Side-chain substitutions in a nanobody against a Dabb family protein

The target is a Dabb family protein from Eubacteriales, modelled with this sequence: MVRHIVLWSLEGNLTKQEKKETAGKIKELLEPIKEKVPGAVKVEVIINELDSSNRDVALISEFTDTEALAAYQVHPDHLAAKEYIGSVAGNRACLDYEY

The starting binder is a nanobody, numbered sequentially along its chain: EVQLVESGGGVVQPGGSLRLSCAASGFTSPIEVMYWYRQAAGIERELIASITKYGRTGYVDSVKGRFTISRDNSENTMYLQMNSLRAEDTGLYYCAALVIYREGGRLYIPTYWGQGTLVTVSS

Modelled complex:
Amino acid sequence: MVRHIVLWSLEGNLTKQEKKETAGKIKELLEPIKEKVPGAVKVEVIINELDSSNRDVALISEFTDTEALAAYQVHPDHLAAKEYIGSVAGNRACLDYEY
Amino acid sequence: EVQLVESGGGVVQPGGSLRLSCAASGFTSPIEVMYWYRQAAGIERELIASITKYGRTGYVDSVKGRFTISRDNSENTMYLQMNSLRAEDTGLYYCAALVIYREGGRLYIPTYWGQGTLVTVSS
């Protein structure tokens, strides 16, 4: 099993509502990909609601193996979503681990 | 029908300035991101600047500090102010727009393209 965790900030002069709307679009773009990639077990986008967080959005995802993760990352819907995310988000951090 | 129409291209001397415009019409969903791309002869089209509907901007290193992207949402128009122009800035400049919409339960994220406006920087 592979867990793929990504964190982003929606930095700039966005209001709380604009951040929530933008994070909601990221969620809409990424979560459906679970159903399109064999071996995708979980694709969940978390929108920060707490002041203690230093990031605004997280992807929490799980795959059966590293090959399933690679298939997710090159999937056409993921590539299209990545273009949007790269334009609206920054301060990206990523942690992958096997378990 | 969706259209992106660029204007403001022309011939300018090195060190000069130009202001490009991109007028968007016919969009029924908000344009999430607008882009400027440039294409020099014999080279693939390259992204040079982006601006989100909330004003977040991005630039490639080769234009940082010289080019400024801006967007007027009330007129649905994007601009590129190009200062300190160099010979290597010569090329065809394209406007592009990324939209996100839902139709029939399916999500689409198309990118639309303009026809381009020519910028020539020559002595």

All structures and binding outcomes described here are computed predictions, with no experimental measurement behind them.

The first candidate makes two binder substitutions, Val33Ser in CDR1 and Leu107Ile in CDR3. Val33 rests against the target's Tyr84 and Ser87, and Leu107 against target Glu28 and Leu29. The pair scores far below the starting design. The calculation cannot place this binder reliably, so a loss of nonpolar fit is only a possible explanation.

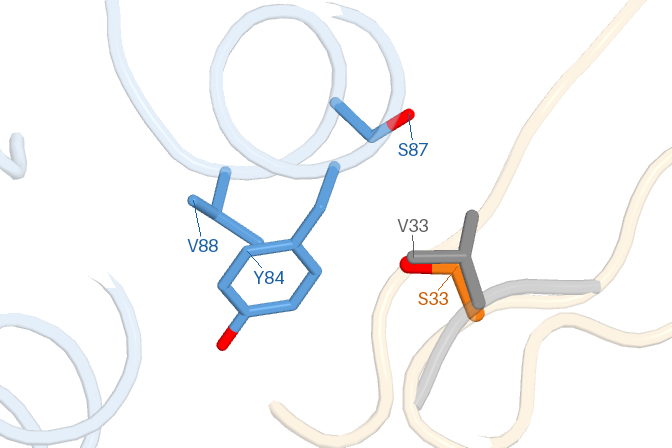
Val33Ser overlaid on the earlier pose near target Tyr84, Ser87 and Val88, with the old side chain gray, the new one orange and target residues blue. Here and below, any dashes link polar atoms that lie close in one sampled model; the description keeps to bonds found in a majority of the models.

Ile100Phe replaces a CDR3 isoleucine that touches target Tyr84. It is predicted to bind far better and becomes the best design so far. The ring reaches target Lys25 and Leu29 as well as Tyr84, probably filling the space between two helices more completely. Binder Tyr35 and Tyr37 gain hydrogen bonds to target Glu83, while binder Glu32 and Lys53 lose their salt bridges.

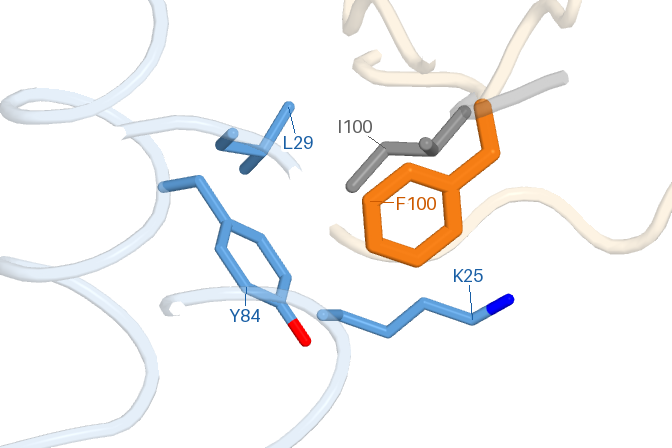
Ile100Phe with target Lys25, Leu29 and Tyr84.

With Phe100 in place, the next candidate adds Arg106Val and Thr111Ile in CDR3. Arg106 contacts target Pro32 and pairs with Asp77, close to the like-charged Lys36; Thr111 hydrogen-bonds to target Glu83. The combination is predicted to be neutral. Val106 makes no lasting contact and Ile111 only grazes Glu83, suggesting that the old polar interactions are dispensable or compensated.

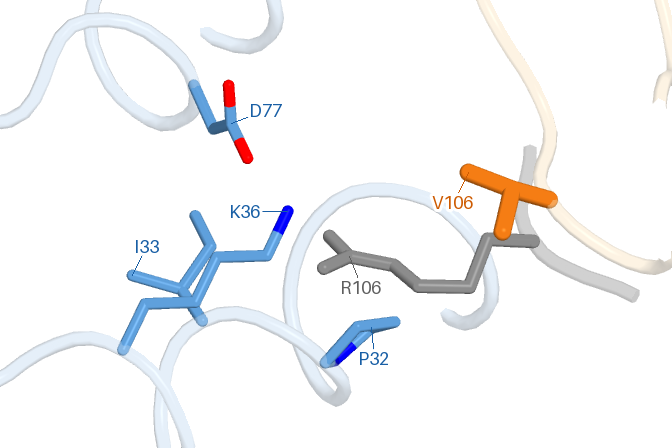
Arg106Val with target Pro32, Ile33, Lys36 and Asp77.

Tyr35Phe is combined with Arg102Gly. In CDR1, Tyr35 hydrogen-bonds to target Ser87 and the Glu83 backbone; in CDR3, Arg102 forms a salt bridge with target Glu28, near Lys25. The calculation disfavors the pair. The binder adopts another pose, with Phe35 against target Val74 and Gly102 disengaged. Removing the hydroxyl and the charge plausibly takes away polar interactions that set its orientation.

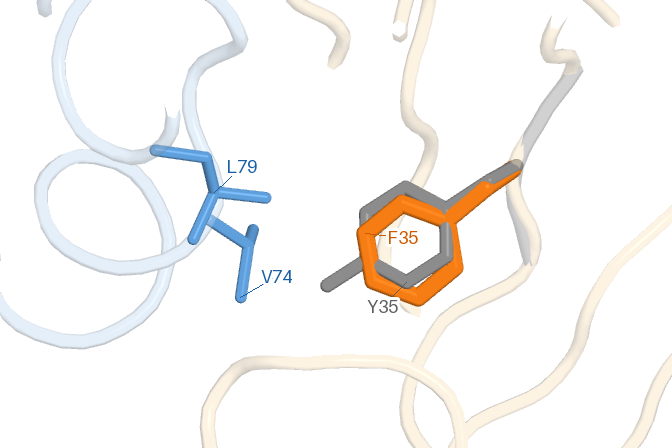
Tyr35Phe with target Val74 and Leu79, the old binder overlaid on the new pose.

Tyr54Arg and Tyr108Asn replace two aromatic residues. Tyr54, in CDR2, lies against target Leu14 and Glu18, whereas Tyr108, in CDR3, brushes target Leu29, Lys36 and Asp77. Predicted binding is far worse than for the best design so far. Neither new residue holds a contact, and binder Arg106 leaves target Pro32. Lost ring packing is a likely cause, though the two effects cannot be separated.

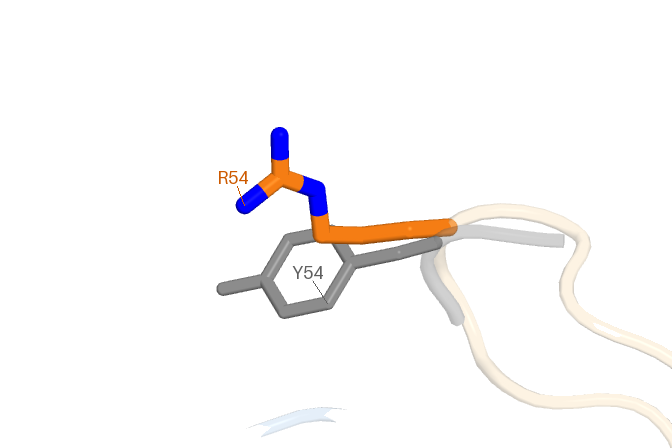
Tyr54Arg, the old binder overlaid on the new pose, with no target residue near enough to draw.

Another candidate carries Tyr35His and Leu107Trp. Tyr35 bonds to target Glu83 and Ser87, and Leu107 now lies across target Lys25, Glu28 and Leu29. The result is computed to be unfavorable. His35 bonds to Glu83 but not Ser87, Trp107 touches only Glu28, and binder Arg102 loses its salt bridge. Histidine may be too short for its site and tryptophan too bulky.

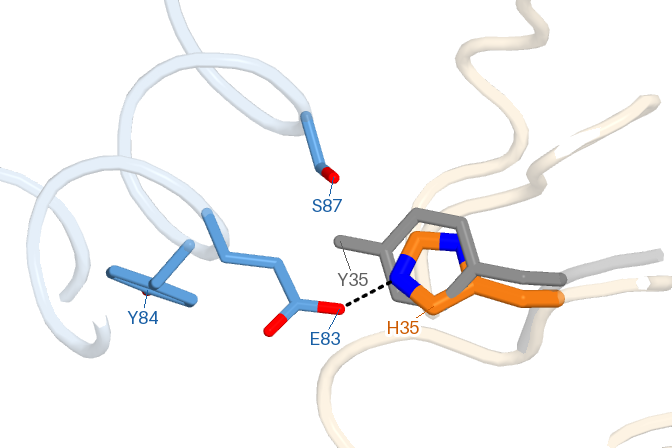
Tyr35His with target Glu83, Tyr84 and Ser87.

Phe100Gln and Arg106Met alter the ring among target Lys25, Leu29 and Tyr84 and the arginine beside target Pro32 and Asp77. This candidate scores below the best design so far. In a changed pose, Gln100 has no stable partner and Met106 just reaches target Lys82. A polar amide is probably a poor replacement for a ring in this largely nonpolar site.

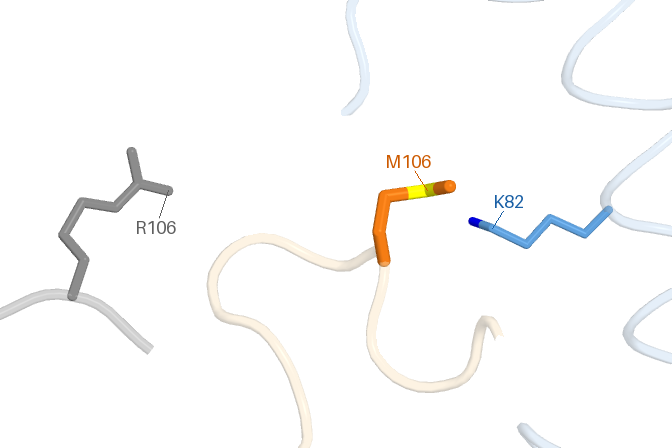
Arg106Met with target Lys82, the old binder overlaid on the new pose.

Thr52Ala shortens a CDR2 residue resting on target Ser87 and Val88, while Arg106Leu replaces the partner of target Asp77. Together they are predicted to be deleterious. Ala52 only skims its former neighbors, Leu106 finds no regular contact, and binder Leu98 withdraws from target Glu83. Reduced packing at position 52 may contribute, but it is not tested alone.

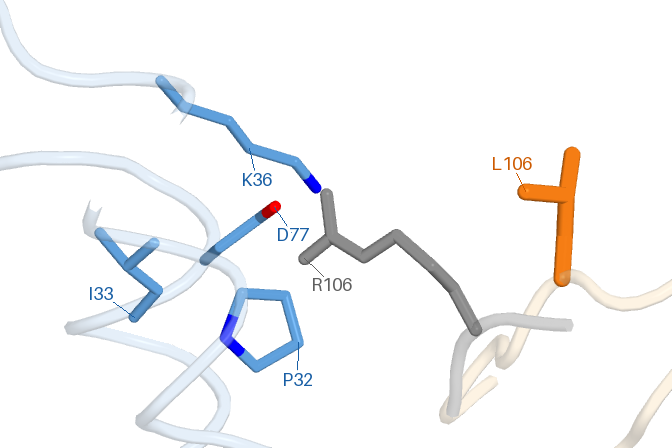
Arg106Leu with target Pro32, Ile33, Lys36 and Asp77.

Glu32Trp and Arg102Tyr exchange charges for rings. Glu32, in CDR1, touches target Tyr84, and Arg102 pairs with target Glu28. The calculation strongly disfavors this candidate. Trp32 nonetheless contacts target Glu21, Lys25 and Tyr84, and Tyr102 hydrogen-bonds to target Lys25 and Glu28. These gains apparently fail to offset the lost salt bridge and the contacts given up at target Glu83 and Pro32.

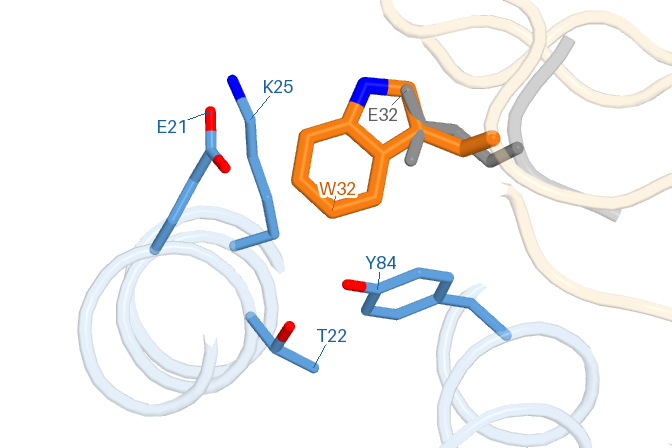
Glu32Trp with target Glu21, Thr22, Lys25 and Tyr84.

Arg106Ile is a single substitution of the arginine that meets target Pro32 and Asp77. It is predicted to bind worse. Ile106 does not settle against the target, and the binder also loses contacts with target Glu83 and Tyr84. The neutral candidate containing Val106 shows the same losses, so the contacts do not explain this outcome.

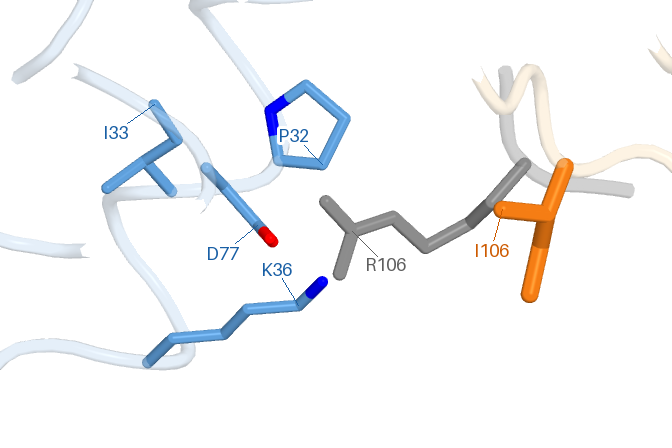
Arg106Ile with target Pro32, Ile33, Lys36 and Asp77.

Tyr35Asp and Leu98Tyr both face one target helix, where Tyr35 bonds to target Glu83 and Ser87 and the CDR3 residue Leu98 touches target Glu83 and Tyr84. The pair is computed to be highly unfavorable. Asp35 puts a negative charge beside Glu83, Tyr98 contacts only Glu83, and binder Tyr37 loses its hydrogen bond there. Charge repulsion in place of hydrogen bonding is a likely contributor.

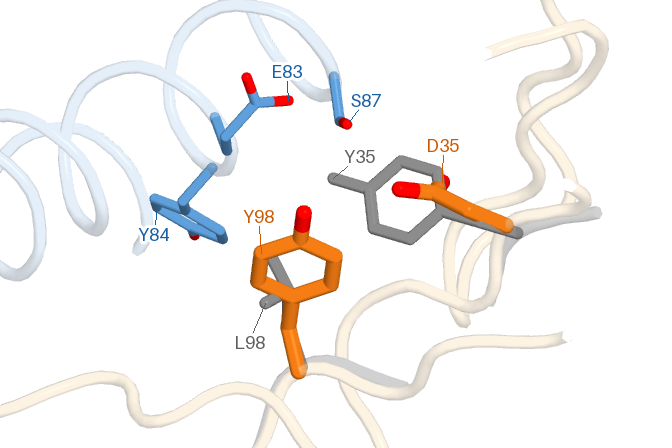
Tyr35Asp and Leu98Tyr with target Glu83, Tyr84 and Ser87.

Tyr54Gly is paired with Ile109Leu. Tyr54 covers target Leu14 and Glu18, and Ile109, in CDR3, sits among target Leu29, Ala80 and Tyr84. The candidate scores far below the best design so far. No dependable pose emerges, so the new contacts are unknown. Deleting the ring, loosening CDR2 with glycine or shifting the branch point at position 109 could each matter.

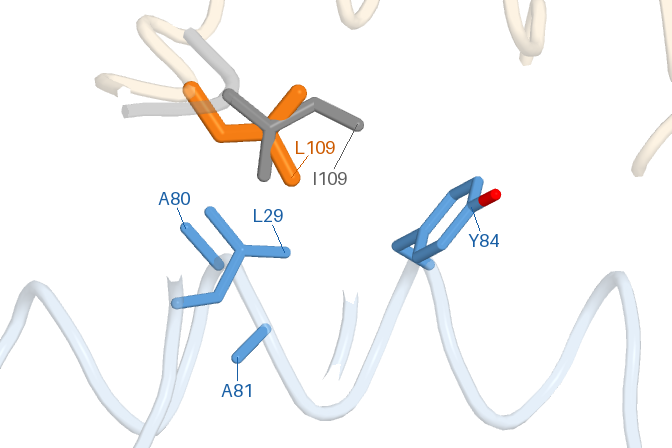
Ile109Leu with target Leu29, Ala80, Ala81 and Tyr84.

Phe100Ile restores the starting residue among target Lys25, Leu29 and Tyr84, and Arg102Ser replaces the partner of target Glu28. The combination is predicted to be strongly deleterious. Ile100 no longer reaches Lys25, Ser102 is disengaged, and binder Tyr35 and Tyr37 lose their bonds to target Glu83. This mirrors the earlier gain from phenylalanine alone, and the missing salt bridge may add to the cost.

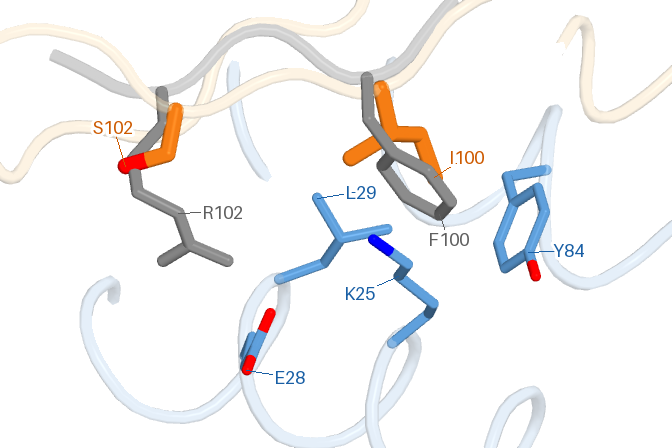
Phe100Ile and Arg102Ser with target Lys25, Glu28, Leu29 and Tyr84.

Glu32Val and Arg102Lys change the residues that touch target Tyr84 and pair with target Glu28, respectively. This candidate is predicted to bind far worse. Its placement is too uncertain to assign contacts. Lysine may not reproduce the reach and bonding geometry of arginine, but the valine could equally be responsible.

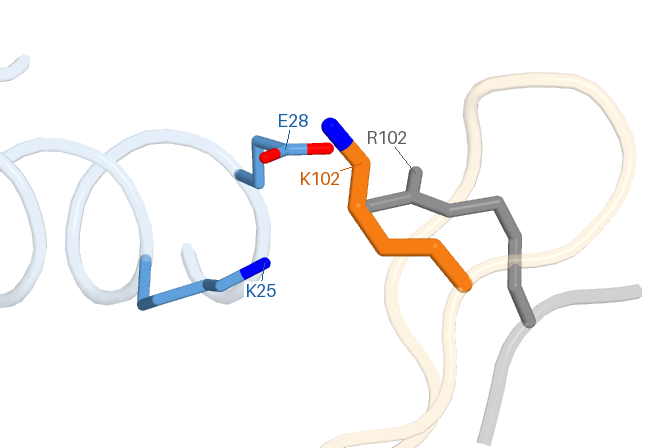
Arg102Lys overlaid on the earlier pose, with target Lys25 and Glu28.

Arg56Lys is tried with Arg106Leu. In CDR2, Arg56 forms a salt bridge with Glu11 in a target loop and bonds to the backbone of target Ser87; Arg106 meets target Pro32 and Asp77, near Lys36. The calculation favors the pair, and both substitutions join Phe100 in the best design so far. Lys56 preserves the arginine's interactions, while Leu106 keeps the Pro32 contact without either charge interaction. Relief of repulsion from target Lys36 may help, but Arg106Leu is disfavored alongside Thr52Ala, so the gain may depend on context or come from Lys56.

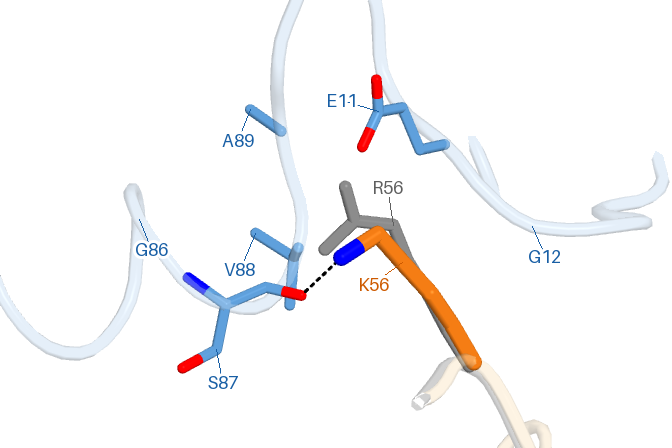
Arg56Lys with target Glu11, Gly12 and Gly86 through Ala89.

On this background, Tyr54Phe removes the hydroxyl from the ring against target Leu14 and Glu18, and Pro110Ala changes a CDR3 residue with no persistent target contact. The candidate is predicted to be beneficial and becomes the best design so far. Phe54 keeps both neighbors and Ala110 remains unengaged, while some contacts with target Glu83 and Tyr84 are lost. The contacts do not account for the gain, although the hydroxyl appears unnecessary.

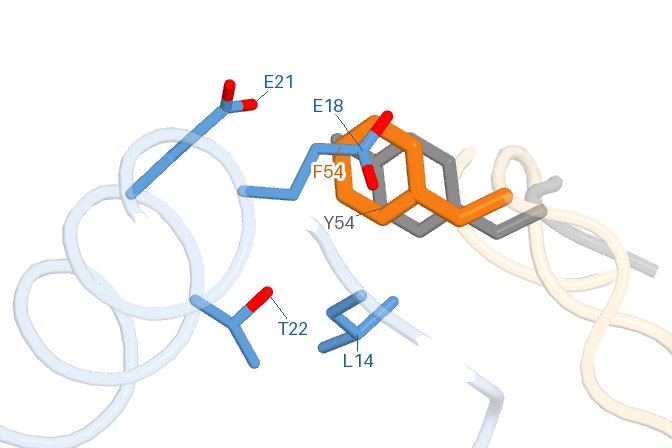
Tyr54Phe with target Leu14, Glu18, Glu21 and Thr22.

Glu32Asn and Thr52Phe follow. Glu32 now lies near the like-charged target Glu21, and Thr52 lightly touches target Ser87 and Val88. The pair scores below the best design so far. Asn32 contacts target Tyr84 and Phe52 contacts target Thr22 and Val88, but binder Lys56 loses target Glu11 and Gly12. The larger ring may gain its packing at the expense of that salt bridge.

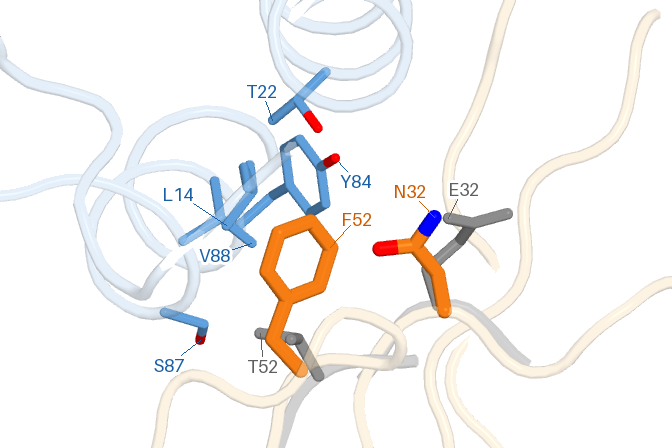
Thr52Phe and Glu32Asn with target Leu14, Thr22, Tyr84, Ser87 and Val88.

The best design overall carries Tyr54Phe, Arg56Lys, Ile100Phe, Arg106Leu and Pro110Ala. It is predicted to bind far better than the start, with a confidently modelled interface. Its sequence is: EVQLVESGGGVVQPGGSLRLSCAASGFTSPIEVMYWYRQAAGIERELIASITKFGKTGYVDSVKGRFTISRDNSENTMYLQMNSLRAEDTGLYYCAALVFYREGGLLYIATYWGQGTLVTVSS

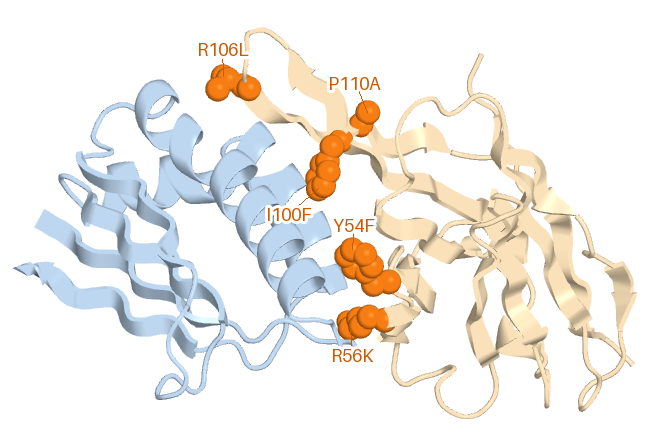
The final complex, with the target pale blue, the binder pale orange and side chains that differ from the start as orange spheres.

Against this target, the predictions favor a nonpolar CDR3 laid across two helices. The clearest preference is for phenylalanine at binder position 100, contacting target Lys25, Leu29 and Tyr84, with the aliphatic Leu98, Leu107 and Ile109 of CDR3 and Val33 of CDR1 extending the patch. In CDR2, they favor an aromatic ring at position 54 against target Leu14 and Glu18. The favored polar residues are Tyr35 bonding to target Ser87, Arg102 pairing with target Glu28 and Lys56 pairing with target Glu11; binder Lys53, never varied, pairs with target Glu21. Position 106 can do without its charge, although leucine there is favored only together with Lys56.

The predictions disfavor candidates that place an acid beside target Glu83, remove the ring at binder position 54 or 100, enlarge Leu98 or Leu107, or replace Glu32, Tyr35, Thr52 or Arg102. Most of this evidence comes from paired substitutions, so the individual preferences remain tentative. On the whole, the calculation favors added bulk only where the surrounding hydrogen bonds and the salt bridges to target Glu11 and Glu28 survive it.